Shaping a nanobody against a fungal Sm domain

The starting design is a 119-residue nanobody whose third binding loop, CDR3, supplies most of the contacts with an Sm domain-containing protein from Agaricomycetes.

Target: MDSTAHVAPEEAFEFLKSTLRLTYRITIQDGRIFLGNFACIDKQKNMILSNTYEYRANEPKGRYVGLIMIPWRWVVKAEVQSVI

Starting nanobody: QVKLQESGGGLVQPGGSLRLSCASSVPLSYWKRMGWYRQAPGKQRELVAGISSDGSPNYADSVKGRFTISRDDAKNTVFLQMNSLTTEDTAVYYCNADIDVFDNIISYWGQGTQVTVSS

The two are predicted to dock like this:
Amino acid sequence: MDSTAHVAPEEAFEFLKSTLRLTYRITIQDGRIFLGNFACIDKQKNMILSNTYEYRANEPKGRYVGLIMIPWRWVVKAEVQSVI
Amino acid sequence: QVKLQESGGGLVQPGGSLRLSCASSVPLSYWKRMGWYRQAPGKQRELVAGISSDGSPNYADSVKGRFTISRDDAKNTVFLQMNSLTTEDTAVYYCNADIDVFDNIISYWGQGTQVTVSS
């Protein structure tokens, strides 16, 4: 249970809840980028994005994928874009 | 909601100074690091200065000696003091902060403040 170098789970979920409905740009392990609105996160840390576009390397236009679930373990970079 | 709000931008003559502020709606202890990026028209966004949770600053080579980043935990604010400004410093300056959440970094961005250096 004890850890000297961790972010408390409750504090981490509170931060994520504070960013609900904001636009996230998520990069996953295979290099794909998803740009969508943060809809929810489940107890297994699966992040749900709505109104989401998928971008691949060397492809300037995104592809609409709608509602997508991204396991947090796959995320390598996450950016919150309050203005987009 | 979590917000980062920049202020202090504006129009200034070459050789002048400006001080940018980035107010955080949450305590600065939440952020692993905070910093400033800038983006000039037609260019990619570039790091200007960063400051880690222990107060250690880092700077882009182009601003070393002219810019100073600092933090005031009591005011939940990070500052960028910009001296000896040149037209090359003209850009939108973005406050950025990183937080470690479930072993991943989330980067949070402000909306930006315009800095214009012109005669």

Residues are numbered sequentially along each chain, not by an antibody scheme. The nanobody's Val101 and Phe102 sit between the target's Trp72 and a helix carrying Ala12, Phe13, Phe15 and Leu16. Its Ser107 pairs backbone to backbone with the target strand at Ala78 and Val80, while CDR1 and the framework add contacts around the edges.

All structures here are computed, and every effect on binding comes from a calculated interface score rather than an experiment. Each round edits the baseline, the best nanobody so far.

Round 1. Problem: What do Val101Leu, Phe102Ile and Ile105Leu do together? Val101 and Phe102 lie against the target's helix and Trp72, while Ile105 grazes its Ala78. Solution: The variant ranks lower. Leu101 reaches the target's Val7 and Phe15 but leaves Trp72, and Ile102 loses Leu16. A looser fit between helix and tryptophan may be responsible.

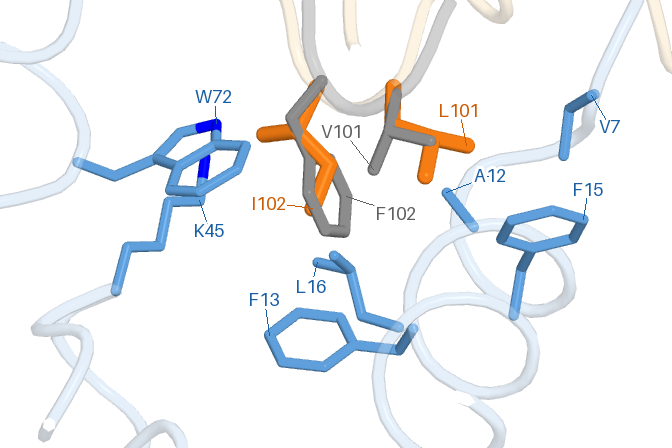
Phe102Ile and Val101Leu near target Ala12, Leu16 and Trp72, with old side chains gray, new ones orange and target residues blue. These views use one predicted model apiece and draw its polar contacts as dashes; the discussion ignores those that don't recur across predictions.

Round 2. Problem: How does Phe102Ile fare alongside Ser107Ala? Phe102 touches the target's Ala12, Phe13, Leu16, Lys45 and Trp72, and Ser107 bonds to its strand. Solution: Computed binding goes down. Ala107 preserves the strand bonds, but Ile102 retains only the target's Lys45 and Trp72, suggesting that it is too short to bridge to the helix.

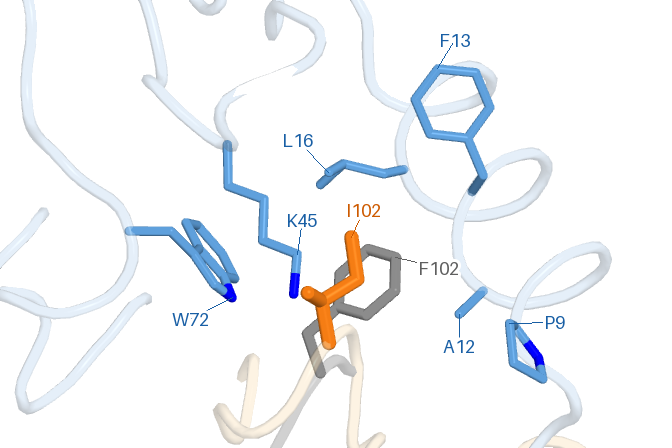
Phe102Ile among target Ala12, Phe13, Leu16, Lys45 and Trp72.

Round 3. Problem: What follows from Phe102Gly alone, which removes the ring between the target's helix and Trp72? Solution: The edit is expected to hurt. Gly102 only brushes the target's Trp72, and the backbone hydrogen bond to it disappears. Leaving this largely nonpolar pocket empty is the likely cost.

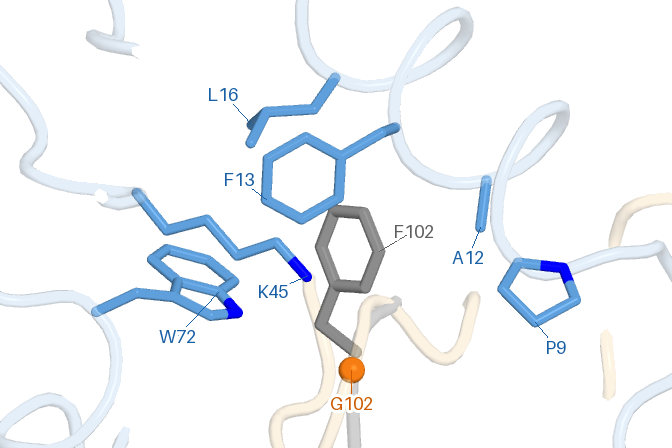
Phe102Gly with target Phe13, Leu16 and Trp72.

Round 4. Problem: Ile99 rests on the target's Phe15, so what does Ile99Tyr change? Solution: The ranking holds about level. Tyr99 rests on the same ring, which the nanobody's Tyr30 joins and its Ile106 leaves. The larger side chain seems to fit without adding much.

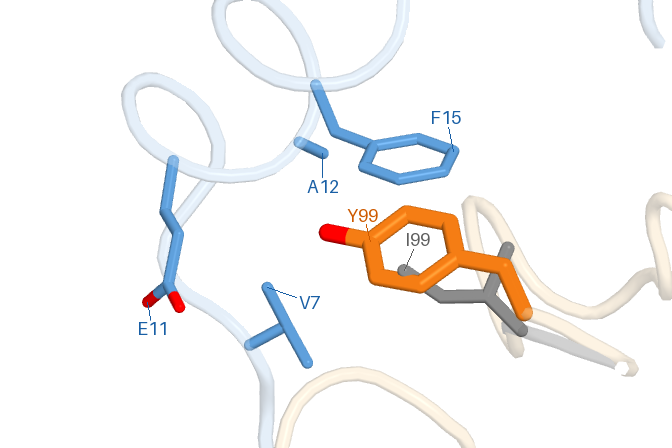
Ile99Tyr beside target Phe15.

Round 5. Problem: What about Asp100Phe with Asn104Gln? Asp100 skims the target's Val7, while Asn104 contacts its Trp72 and hydrogen-bonds to the Val75 backbone. Solution: The pair is inferior by the score. Gln104 keeps both interactions, and Phe100 finds little to touch. An exposed nonpolar ring may be unfavorable, but the contacts offer no clear explanation.

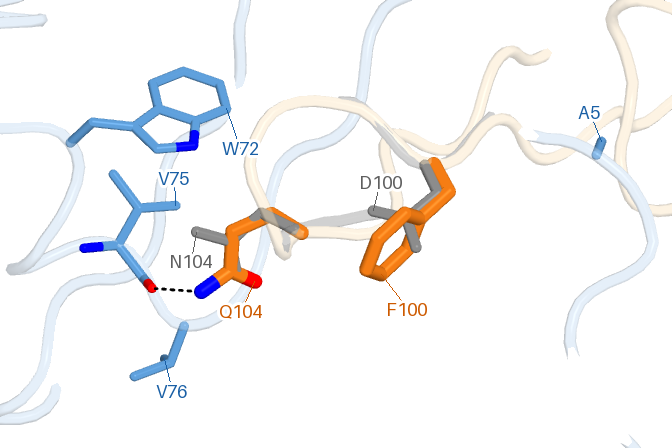
Asn104Gln and Asp100Phe with target Ala5, Trp72 and Val75.

Round 6. Problem: How do Ile99Met, Val101Ala and Ser107Pro combine? Ile99 meets the target's Phe15, Val101 its Ala12, Leu16 and Trp72, and Ser107 its strand. Solution: Computed binding drops sharply, and no reliable pose emerges. Proline lacks the backbone NH used in strand pairing, making Pro107 a suspect, though there are no contacts to check.

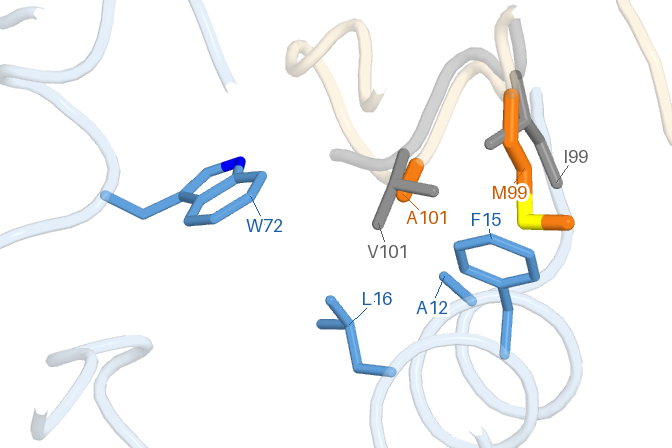
Val101Ala and Ile99Met, laid onto the baseline's pose, near target Ala12, Phe15, Leu16 and Trp72.

Round 7. Problem: What happens when Val101Lys places a charge where valine meets the target's Ala12, Leu16 and Trp72? Solution: It is expected to reduce affinity greatly. Lys101 keeps only Ala12 and loses the backbone bond to Trp72. A long, charged side chain probably cannot settle into this nonpolar spot.

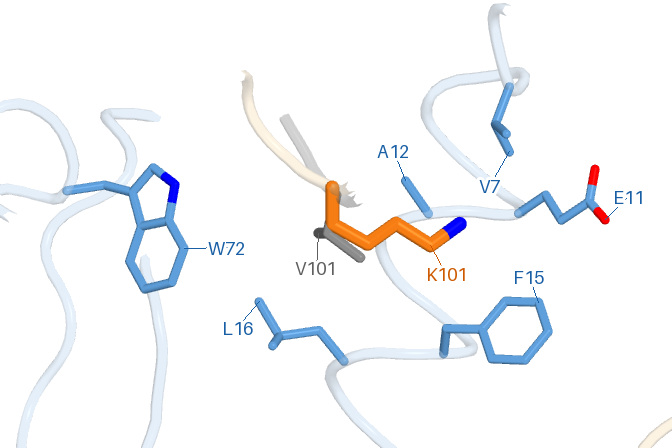
Val101Lys near target Ala12, Leu16 and Trp72.

Round 8. Problem: What comes of Trp31Tyr and Phe102Leu? Trp31, in CDR1, leans on the target's Phe15, and Phe102 occupies the pocket beside its Trp72. Solution: This design ranks below the baseline. Tyr31 leaves Phe15, and Leu102 loses the target's Phe13 and Leu16. Both smaller residues cover less of the helix, so either could contribute.

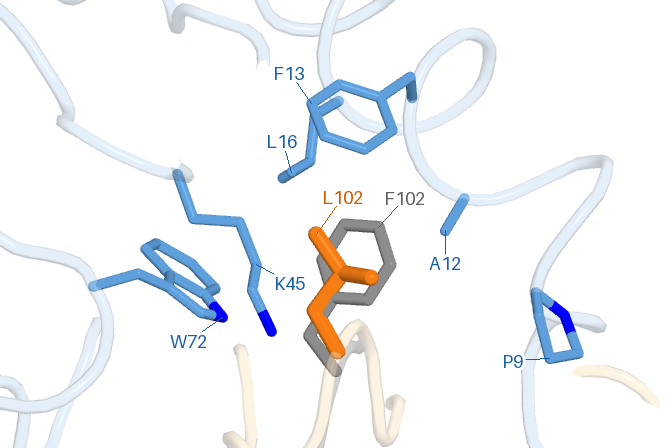
Phe102Leu among target Ala12, Phe13, Leu16 and Trp72.

Round 9. Problem: And Phe102Leu with Tyr30Leu and Ser107Thr? Besides Phe102's pocket, these involve Tyr30's faint contact with the target's Glu11 and Ser107's strand pairing. Solution: Computed binding is essentially unchanged. Thr107 still pairs, Leu30 stays peripheral, and Leu102 now retains the target's Phe13. Leucine can apparently serve here, depending on the accompanying edits.

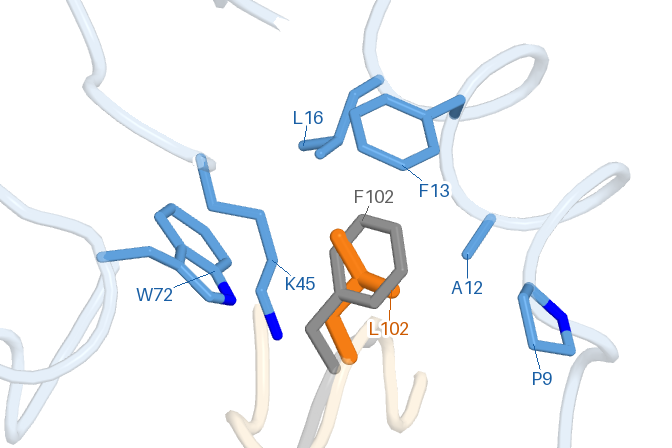
Phe102Leu with target Phe13, Leu16, Lys45 and Trp72.

Round 10. Problem: What do Ser53Arg, Asn104Val and Tyr108Pro bring? Ser53, in CDR2, has no stable contact. Asn104 meets the target's Trp72 and Val75, and Tyr108 its Leu22 and Val80. Solution: The trio is superior by the score and becomes the baseline. Arg53 reaches the target's Ala5, Val104 nestles against Trp72, Val75 and Lys77, and Pro108 makes little contact. New backbone bonds join the nanobody's Ile105 to target Ala78 and its Val2 to target Ser18. Valine's preference for strands may extend the pairing, but no edit can be credited individually.

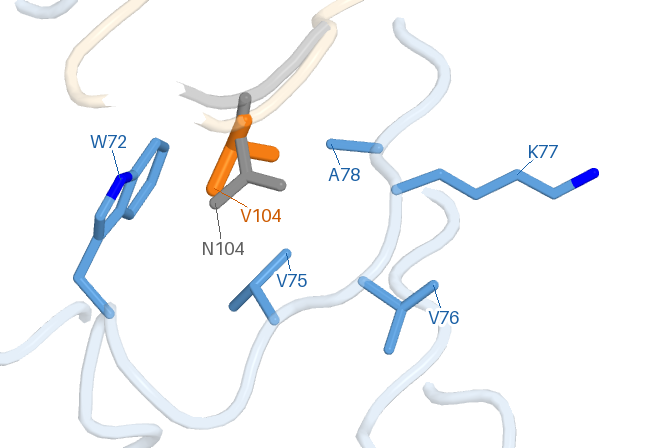
Asn104Val beside target Trp72, Val75 and Lys77.

Round 11. Problem: What is the effect of Phe102Trp and Pro108Ile? Phe102 sits in its pocket, while Pro108 grazes the target's Phe15 and Val80. Solution: Together they are expected to enhance affinity, and both carry forward. Trp102 adds the target's Ile41 while giving up Pro9, and Ile108 presses against Phe15 and Val80. Fuller nonpolar packing at either site could explain the gain.

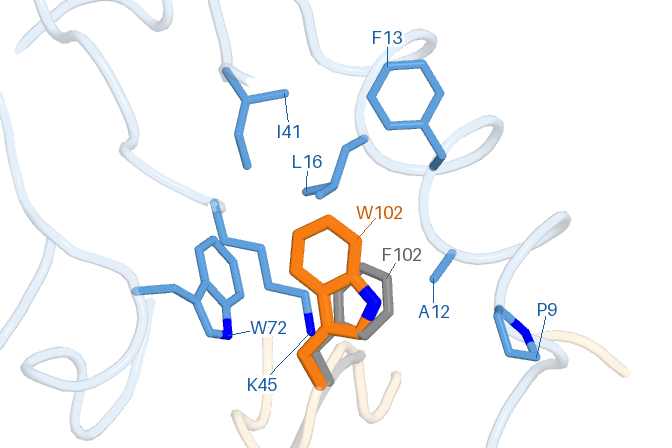
Phe102Trp among target Phe13, Leu16, Ile41, Lys45 and Trp72.

Round 12. Problem: How much does Val101Gly matter, given that Val101 now touches the target's Leu16 and Trp72? Solution: The score hardly moves, and valine stays. Gly101 keeps its backbone bond to Trp72, while the nanobody's Trp109 and Gly110 gain bonds to target Gln81. The side chain looks dispensable in this baseline, perhaps because other contacts compensate.

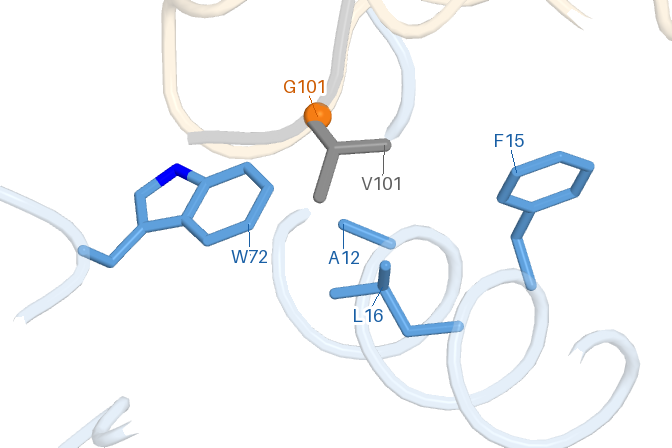
Val101Gly near target Leu16 and Trp72.

Round 13. Problem: Where do Val101Ile and Trp102Phe lead? Both old residues contact the target's Leu16 and Trp72, and Trp102 extends to its Ile41. Solution: The variant roughly ties with the baseline, which is retained. Phe102 gives up the target's Ile41, while Ile101 adds Ala12 and Phe15. These changes may offset each other, or either aromatic may suffice.

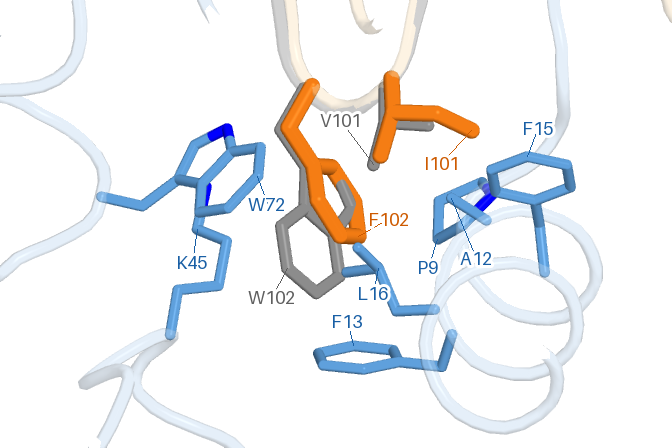
Trp102Phe and Val101Ile with target Ala12, Phe15, Leu16 and Trp72.

Round 14. Problem: What results from Lys32Trp, Ile99Asn and Val101Asn? Lys32 touches the target's Ala5, Ile99 its Val7 and Phe15, and Val101 its Leu16 and Trp72. Solution: The design ranks far lower. Trp32 shifts to the target's Ser3, Asn99 loses Val7, and Asn101 hydrogen-bonds to the Ala12 backbone. That bond probably cannot repay the cost of putting two polar amides against a nonpolar surface.

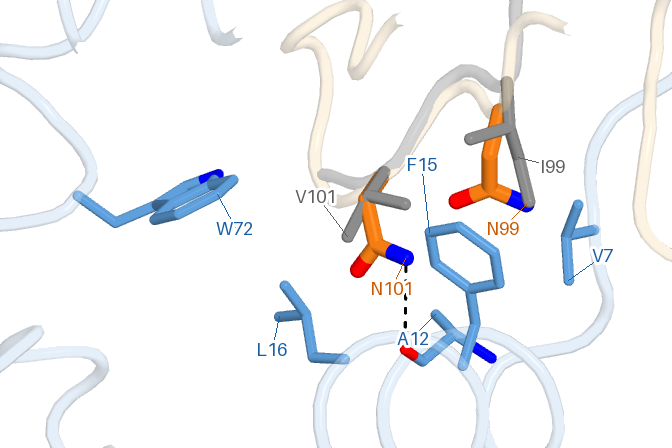
Val101Asn and Ile99Asn near target Val7, Ala12, Phe15 and Leu16.

Round 15. Problem: How does the interface respond to Val101Tyr, Trp102Gln and Val104Phe? All three old residues touch the target's Trp72, with Trp102 filling the adjacent pocket. Solution: The set is expected to hurt badly. Gln102 keeps only Trp72, Tyr101 and Phe104 both leave it, and the backbone bonds from positions 101 and 102 vanish. The loop seems to lose its seat around the tryptophan.

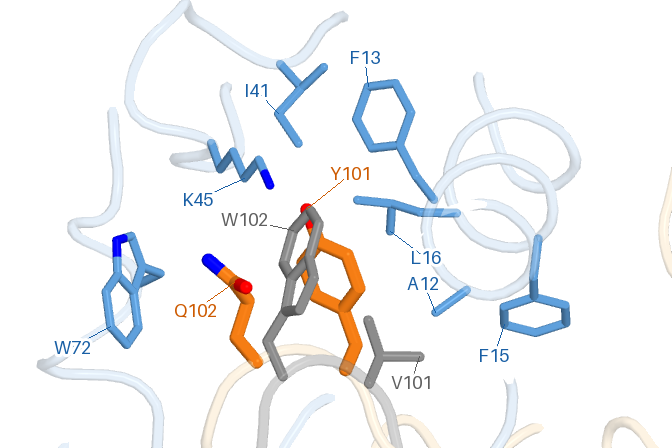
Trp102Gln and Val101Tyr with target Phe13, Leu16, Ile41 and Trp72.

Round 16. Problem: What do Tyr30Asp, Ile99Pro and Asp100Gly do? Tyr30 skims the target's helix, Ile99 touches its Val7 and Phe15, and Asp100 hydrogen-bonds to its His6. Solution: The result is markedly inferior by the score. Pro99 retains Phe15, but Asp30 and Gly100 have no lasting contacts, and the nanobody's Val101 and Trp102 lose their backbone bonds to target Trp72. Adjacent proline and glycine may reshape the loop.

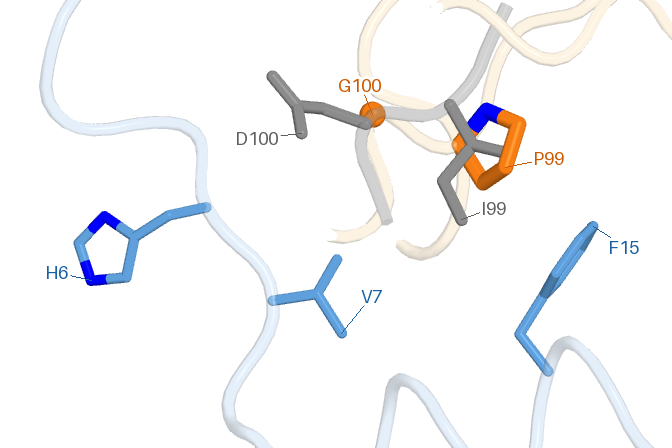
Ile99Pro and Asp100Gly near target His6, Val7 and Phe15.

Round 17. Problem: What happens with Val101Pro and Ser107Pro? Val101 lies against the target's Leu16 and Trp72, and Ser107 pairs with its Ala78 and Val80. Solution: Computed binding falls steeply. Pro101 still bonds to Trp72, but Pro107 loses its strand bonds, as does the nanobody's Ile105. Broken pairing is the likeliest cause and would also fit round 6, though Pro107 never appears alone.

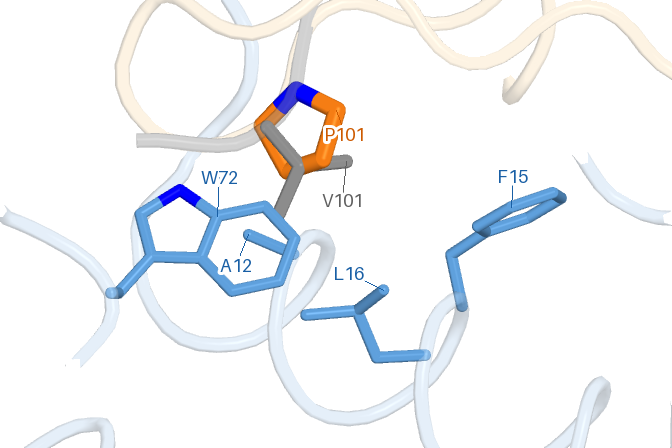
Val101Pro beside target Ala12, Leu16 and Trp72.

Round 18. Problem: What does Tyr30Arg change, where tyrosine only brushes the target's Val7, Glu11 and Phe15? Solution: It ranks higher and enters the baseline. Arg30 itself makes scant contact, but the nanobody's Val2, Lys3 and Trp109 gain interactions with the target's Val83 and Gln81. Attraction to the target's nearby Glu11 and Glu14 is plausible, though no salt bridge appears and the cause remains uncertain.

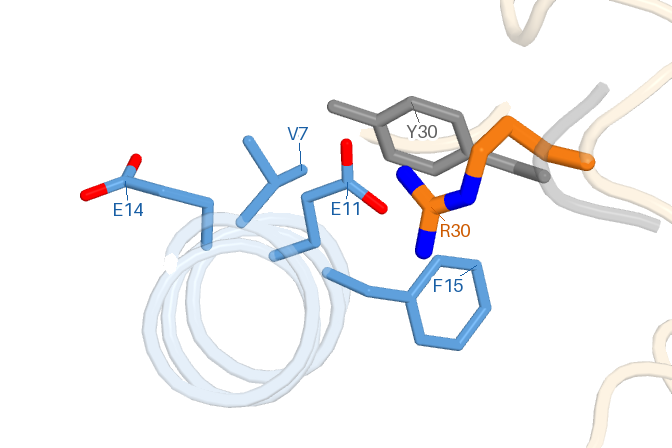
Tyr30Arg near target Glu11, Glu14 and Phe15.

Round 19. Problem: How do Val104Phe, Ser107Gly and Ile108Tyr fare? Val104 touches the target's Trp72, Val75 and Lys77, Ser107 pairs with its strand, and Ile108 meets its Phe15, Val80 and Ser82. Solution: They are expected to reduce affinity substantially. Gly107 still pairs, but Phe104 loses the target's Lys77, Tyr108 trades Phe15 for Leu22, and the nanobody's Val2 loses its backbone bonds. Bulky rings and a flexible glycine may unsettle the strand region.

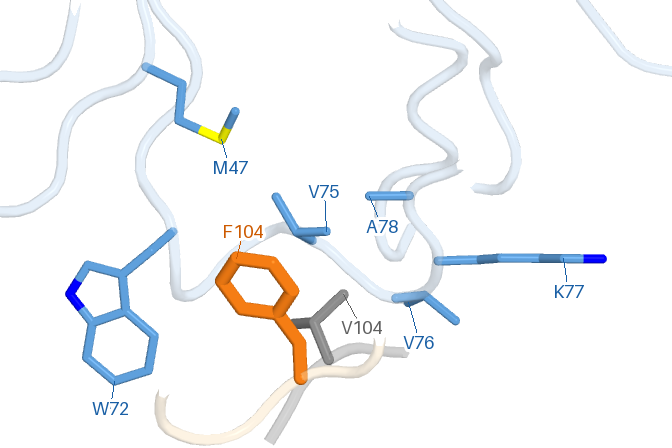
Val104Phe beside target Trp72, Val75 and Lys77.

The best design overall comes from round 18 and carries Tyr30Arg, Ser53Arg, Phe102Trp, Asn104Val and Tyr108Ile. It ranks far above the start, with a confidently predicted interface.

Final nanobody: QVKLQESGGGLVQPGGSLRLSCASSVPLSRWKRMGWYRQAPGKQRELVAGISRDGSPNYADSVKGRFTISRDDAKNTVFLQMNSLTTEDTAVYYCNADIDVWDVIISIWGQGTQVTVSS

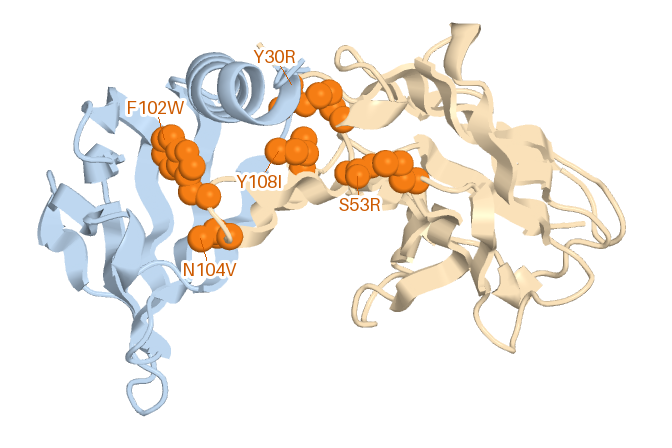
The whole final complex, with the target pale blue, the nanobody pale orange and side chains that differ from the start as orange spheres.

What does this target want from a binder? The predictions favor a large nonpolar side chain, tryptophan or phenylalanine, at nanobody position 102, between the target's helix and Trp72. Position 101 accepts valine or glycine, and isoleucine alongside Phe102. The target's Phe15 is covered by the nanobody's nonpolar Trp31, Ile99 and Ile108.

The predictions also favor backbone pairing from nanobody positions 105, 107 and 109 along target residues 78 to 82. The best design supports this with valine at 104 and isoleucine at 108, although both arrive with other edits. Arginine at 30 is expected to help at the rim.

The clearest things to avoid are lysine at 101 and an empty pocket at 102. Proline at 99 or 107, asparagine at 99 or 101, glutamine at 102 and phenylalanine at 104 also look risky, on the weaker evidence of combined edits.